# Minibinder mutations against Secundilactobacillus acylphosphatase

The target is acylphosphatase from Secundilactobacillus: MSAYQLTVYGRVQGVGFRWSTLRLATEMKMAGTVKNLLDGSVQIVIEGPEEKIAVFIEKLEHNLTPFAKVSSIDKQPIPNQNLTDFQIID

Starting minibinder: MSARSRELERQASDAMLRYAYEMFEGRYPPSAEVVREIREIIPQMSSAQADRHFDRAVLQYLRERRARR

This is the structural model for those sequences.
Amino acid sequence: MSAYQLTVYGRVQGVGFRWSTLRLATEMKMAGTVKNLLDGSVQIVIEGPEEKIAVFIEKLEHNLTPFAKVSSIDKQPIPNQNLTDFQIID
Amino acid sequence: MSARSRELERQASDAMLRYAYEMFEGRYPPSAEVVREIREIIPQMSSAQADRHFDRAVLQYLRERRARR
């Protein structure tokens, strides 16, 4: 089990991205959080097996929503958070 | 708020609620009609306004789904 903080850049706010992220994480049975940052990026905490996290990131980059466009994702390892669900936070 | 702004708010609310139903009731990718409507609406508002509409729509969908038991 691993945990990462992801910072997602691009046209990712005002396009339903947080809800599409929640749907994806729930479908994949992964725990974490998602929130908008003031600089226009989206911050995600995601926890799970490395292989599932890699798939999750791939799906974030491609066709997650018809309105968003991901330019890049910064990935930083963090300590396990022991989260039990996926939530949108403020 | 002008009459045009109130109409835009109503259009956004309606379209994004339909999108929420499609997203969570298993129709994904969304219908071309709903996608087209939302693409026309999003540029007419700020990112913060659009996100509030998406938030309200999904929360309304979840309340309605919960009431159906």
């Amino acid at each position: 089990m691993s945990a990462y903080q992801l910072t997602v850049y691009g046209r990712v706010q005002g396009v339903g991205f947080r809800w599409s992220t929640l749907r994806l994480a729930t479908e994949m049975k992964m725990a974490g959080t998602v929130k908008n940052l003031l600089d226009g990026s989206v911050q995600i905490v995601i926890e799970g097996p490395e292989e599932k996290i890699a798939v999750f990131i791939e799906k974030l980059e491609h066709n997650l929503t018809p309105f968003a466009k991901v330019s890049s994702i910064d990935k930083q390892p963090i300590p396990n958070q022991n989260l039990t669900d996926f939530q949108i936070i403020d | 708020m002008s009459a045009r702004s109130r109409e835009l708010e109503r259009q956004a609310s309606d379209a994004m609620l339909r999108y929420a139903y499609e997203m969570f009731e298993g129709r994904y990718p969304p219908s071309a009609e709903v996608v087209r409507e939302i693409r026309e609406i999003i540029p007419q508002m700020s990112s913060a306004q659009a996100d509030r509409h998406f938030d309200r729509a999904v929360l309304q969908y979840l309340r309605e789904r919960r009431a159906r038991r």

Nothing here is measured in a lab: every structure and outcome is a computational prediction.

## Round 1: V35L+D51Y

V35L+D51Y gives a large predicted loss against the starting design, which is the first reference. In the reference, binder Val35 rests against target Pro66 and Phe67, while Asp51 forms a salt bridge with target Arg18 and hydrogen bonds to Asn36 and the Gly14 backbone. The variant cannot be placed reliably. Removing the carboxylate is a plausible cause, but this round does not separate the mutations.

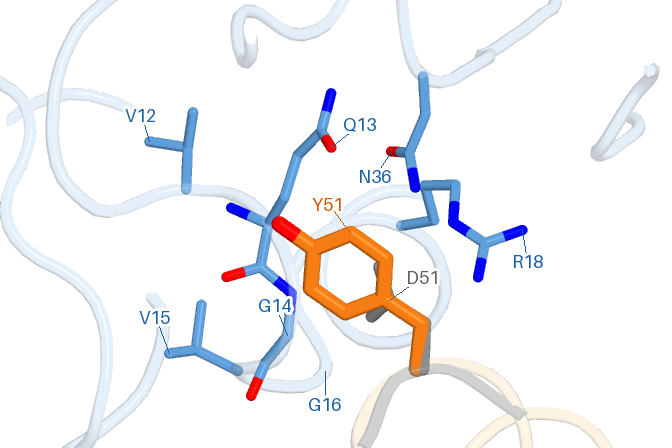
D51Y overlaid on the reference pose near target Gly14, Arg18 and Asn36, with the old side chain gray, the new one orange and target residues blue. Here and below, any dashes link polar atoms that lie close in one sampled model; the text goes by what most predictions agree on, which may be fewer bonds.

## Round 2: M23A+F54Q

A large predicted loss follows from M23A+F54Q. Alanine keeps Met23's backbone hydrogen bond to target Arg23 but gives up its packing against Trp19 and Arg23. Binder Phe54 covers target Gly14, Val15, Gly16 and Phe67, whereas glutamine reaches only Gly16. Its new hydrogen bond there probably cannot replace so much nonpolar contact.

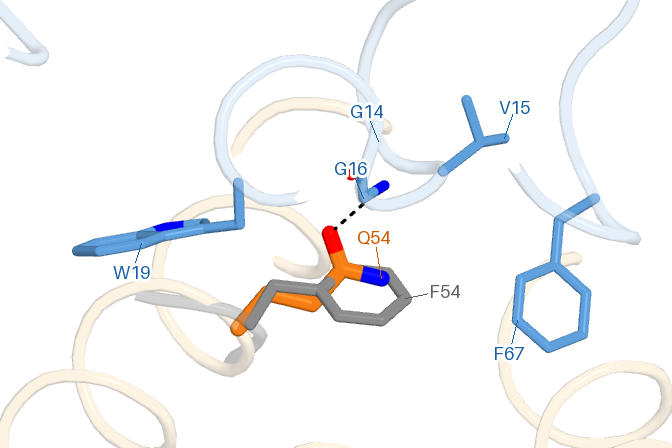
F54Q beside target Gly14, Val15, Gly16 and Phe67.

## Round 3: I38L+R39I

I38L+R39I comes out as a predicted loss. Both positions, on the binder's second helix, still touch target Phe67, but isoleucine's side chain cannot make Arg39's hydrogen bond to the target's Pro66 backbone. Binder Phe54 also loses contact with Phe67, and either change may contribute.

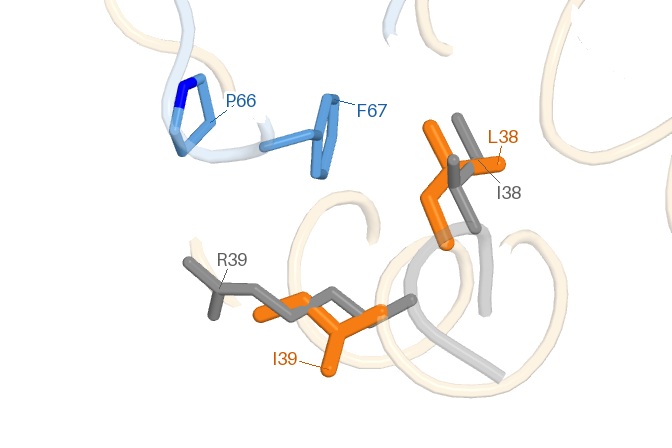
I38L+R39I with target Pro66 and Phe67.

## Round 4: Y19K+D55E

With Y19K+D55E, the predicted loss is large. In the reference, binder Tyr19 lies against target Phe67, and Asp55 pairs with target Arg18 and hydrogen bonds to Trp19. No dependable placement emerges for the variant. A charge beside Phe67 or an overlong acid could each be responsible.

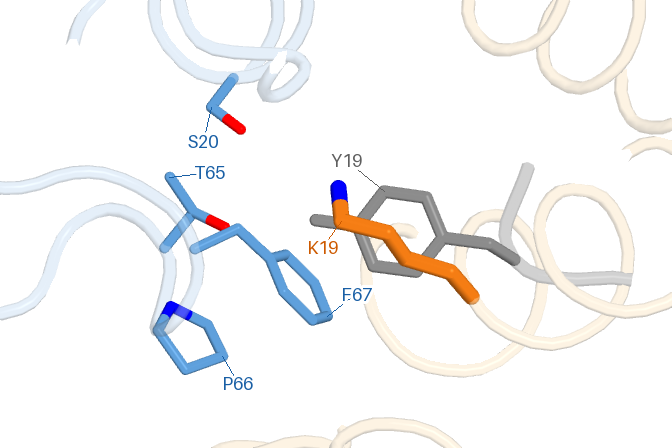
Y19K near target Thr65, Pro66 and Phe67.

## Round 5: F54W

F54W brings a predicted gain and becomes the reference. On the binder's third helix, tryptophan retains the packing against target Val15, Gly16 and Phe67 and adds a hydrogen bond to the Gly14 backbone. An indole, with its broad face and NH donor, seems well suited to this glycine-rich loop.

Elsewhere, binder Tyr19, Met23 and Asp55 gain packing against target Pro66, Ser20 and Trp19, respectively, while binder Tyr28 lets go of target Arg23 and Leu64.

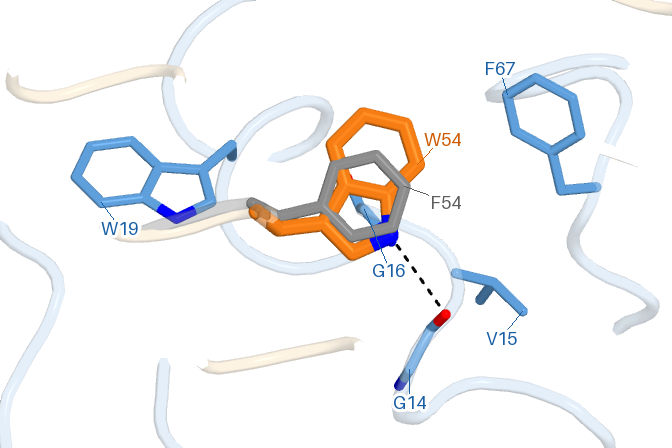
F54W with target Gly14, Val15, Gly16 and Phe67.

## Round 6: I38L

I38L alone leaves the prediction essentially unchanged and is not kept. Leucine meets target Phe67 as isoleucine does, although binder Ile42 loses touch with target Val15. This points toward R39I as the costly mutation in round 3, with the caveat that the reference now differs.

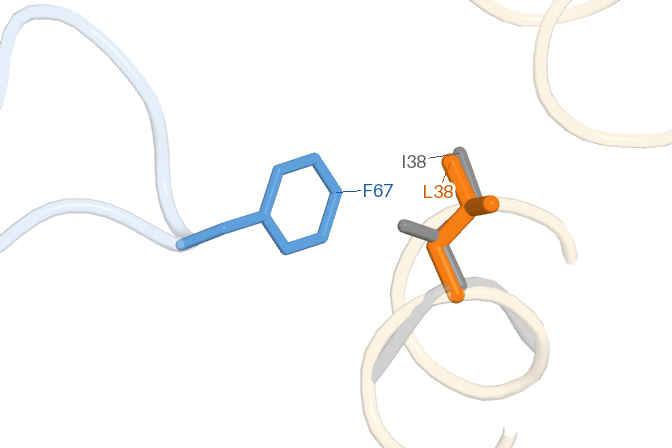
I38L next to target Phe67.

## Round 7: V35A+R39E

V35A+R39E produces a predicted loss. Both new residues still contact target Phe67, but Ala35 no longer reaches target Pro66, and Glu39 cannot donate arginine's hydrogen bond to that residue's backbone. Binder Tyr28 regains target Arg23, which apparently does not compensate.

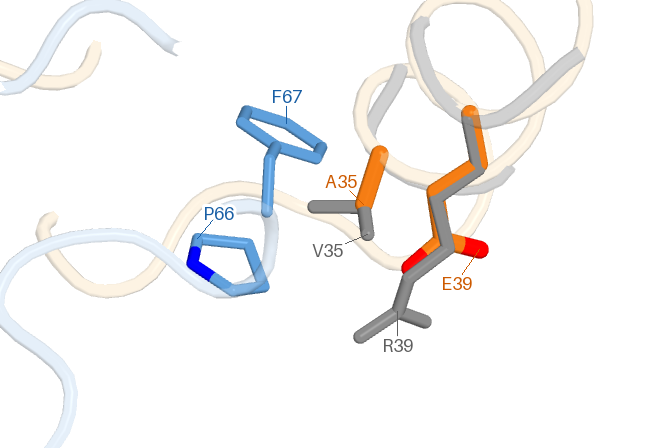
V35A+R39E beside target Pro66 and Phe67.

## Round 8: D14R+V58F

The result of D14R+V58F is a predicted gain, and both mutations join F54W in the reference. Binder position 14 makes no consistent target contact before or after. Phe58 replaces valine against target Trp19, which gains packing from binder Leu62 and loses it from Asp55. Binder Tyr28 recovers its contacts with target Arg23 and Leu64. A larger aromatic surface against Trp19 is a reasonable explanation, but an indirect effect of Arg14 cannot be excluded.

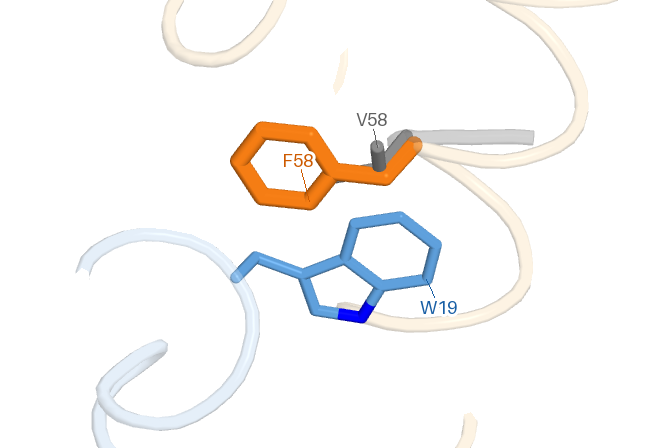
V58F next to target Trp19.

## Round 9: Y19F+W54T

Y19F+W54T leads to a large predicted loss. Binder Phe19 preserves tyrosine's contact with target Phe67. Thr54, however, only grazes target Gly16, Arg18 and Trp19, giving up tryptophan's loop packing and hydrogen bond to Gly14. Binder Ser47 also leaves target Gln13, while Met23 picks up target Trp19. The missing indole is the likelier cause, though it is not tested alone.

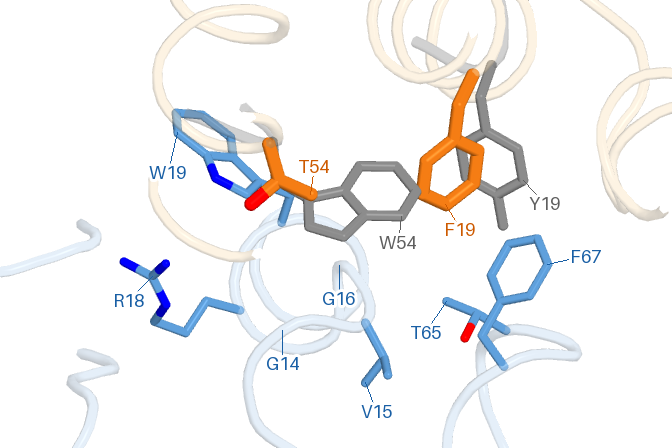
Y19F+W54T among target Gly14, Gly16, Arg18, Trp19 and Phe67.

## Round 10: F58Y

F58Y registers a predicted loss. Either ring sits against target Trp19, so the contacts do not explain the difference. The added hydroxyl may be unwelcome at a largely nonpolar contact.

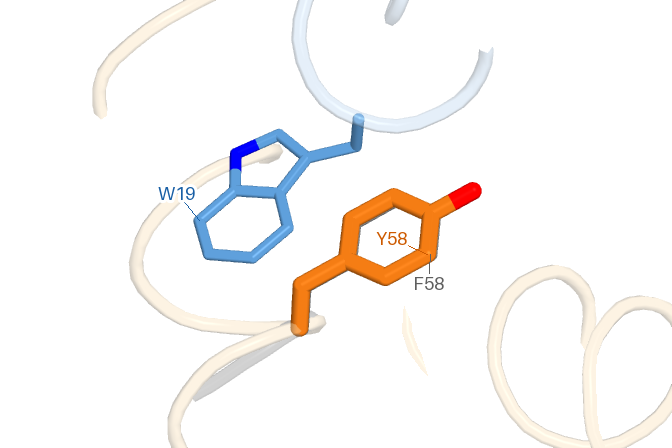
F58Y beside target Trp19.

## Round 11: M23F

For M23F, the prediction is a loss. Like methionine, phenylalanine at this first-helix position touches target Ser20 and Arg23 and keeps the backbone hydrogen bond to Arg23. The contacts offer no reason, although a flexible chain may fit this target helix better than a rigid ring.

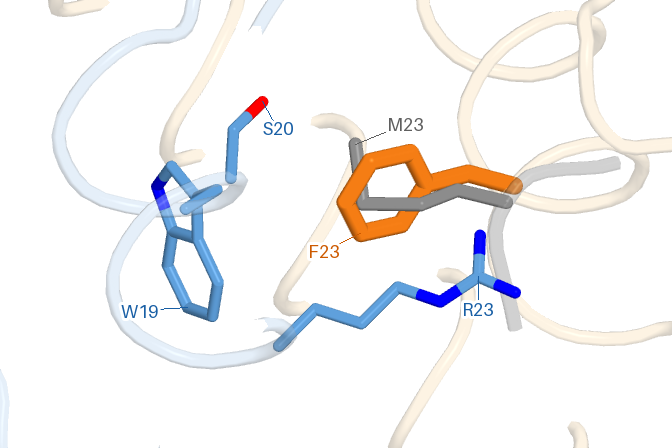
M23F with target Trp19, Ser20 and Arg23.

## Round 12: I38F

I38F causes a large predicted loss. The new ring still meets target Phe67, but the binder's neighboring Arg39 loses both its packing there and its hydrogen bond to the target's Pro66 backbone. Since leucine is tolerated, the ring's bulk probably crowds Arg39 out of place.

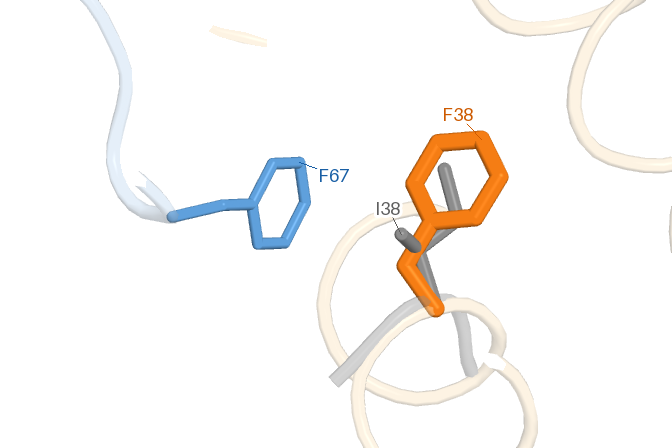
I38F next to target Phe67.

## Round 13: V35I

V35I is about neutral in the prediction, so the reference keeps valine. Both branched side chains lie against target Pro66 and Phe67, and the extra carbon appears to fit without adding anything useful.

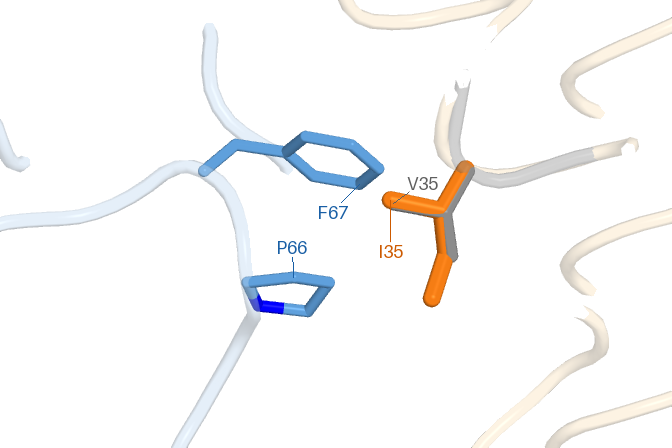
V35I beside target Pro66 and Phe67.

## Round 14: D51Y

On its own, D51Y gives a large predicted loss. As in round 1, the binder's position on the target becomes uncertain. Bulky, uncharged tyrosine presumably cannot reproduce aspartate's network with target Gly14, Arg18 and Asn36. This mutation could therefore account for that earlier loss without V35L.

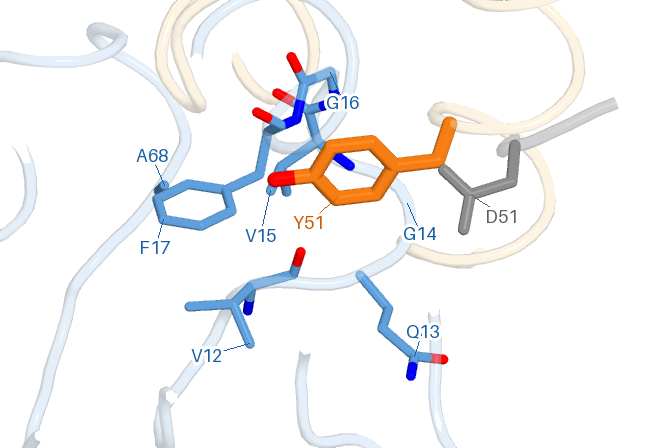
D51Y overlaid on the reference pose near target Gln13, Gly14, Val15 and Gly16.

## Round 15: I38V

I38V makes no appreciable predicted difference and is not carried forward. The shorter side chain still reaches target Phe67, suggesting that this position accepts a range of branched aliphatic residues.

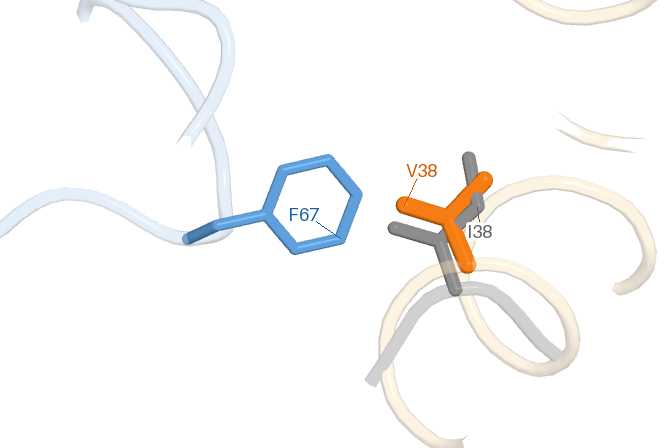
I38V with target Phe67.

## Round 16: Y28F+I38K

Y28F+I38K shows a large predicted loss. In the binder's loop, Phe28 touches target Arg23 and Leu64 but lacks tyrosine's hydrogen bond to the Leu64 backbone. Lys38 maintains contact with target Phe67 while bringing a charge to a nonpolar patch. Either mutation could be at fault, and a new hydrogen bond from binder Tyr19 to target Thr65 does not offset the loss.

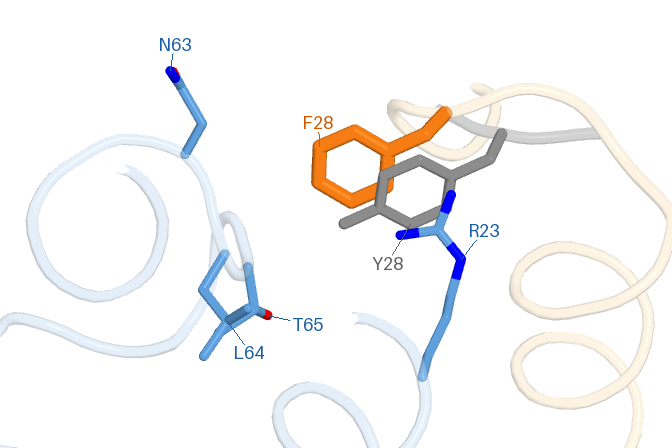
Y28F near target Arg23 and Leu64.

## Final design: D14R+F54W+V58F

The best design is the reference from round 8, a predicted gain over the start with a confidently modelled interface.

Final sequence: MSARSRELERQASRAMLRYAYEMFEGRYPPSAEVVREIREIIPQMSSAQADRHWDRAFLQYLRERRARR

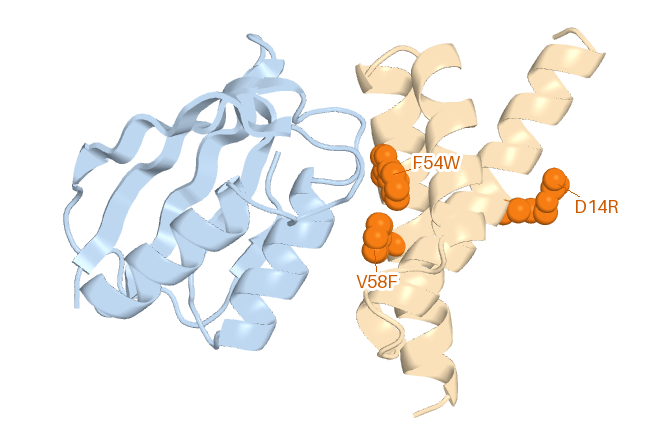
The final complex, with the target pale blue, the binder pale orange and the D14R+F54W+V58F side chains as orange spheres.

## What the predictions favor

At the target loop from Gly14 to Gly16, the predictions favor a large aromatic that can donate a hydrogen bond. Binder Trp54 supplies this, in the only predicted gain traced to a single mutation. Nearby, they favor keeping binder Asp51 for target Gly14, Arg18 and Asn36. Binder Asp55 also pairs with Arg18, though it is never mutated alone.

Target Trp19 appears to prefer nonpolar cover, provided by binder Phe58, Leu59 and Leu62. Along the same target helix, binder Met23 and Tyr28 meet Arg23, with the tyrosine also hydrogen bonding to the target's Leu64 backbone.

Around target Pro66 and Phe67, the favored arrangement has branched aliphatics at binder positions 35 (valine or isoleucine) and 38 (isoleucine, leucine or valine), alongside Tyr19 and Ile42. Binder Arg39 adds a hydrogen bond to the Pro66 backbone, and each modelled pose that drops it comes with a predicted loss.

The clearest things to avoid in the binder are tyrosine at 51 and phenylalanine at 38, followed by tyrosine at 58 and phenylalanine at 23. Smaller polar residues at 54, lysine at 19 or 38, and isoleucine or glutamate at 39 also look unfavorable, though that evidence comes only from paired mutations.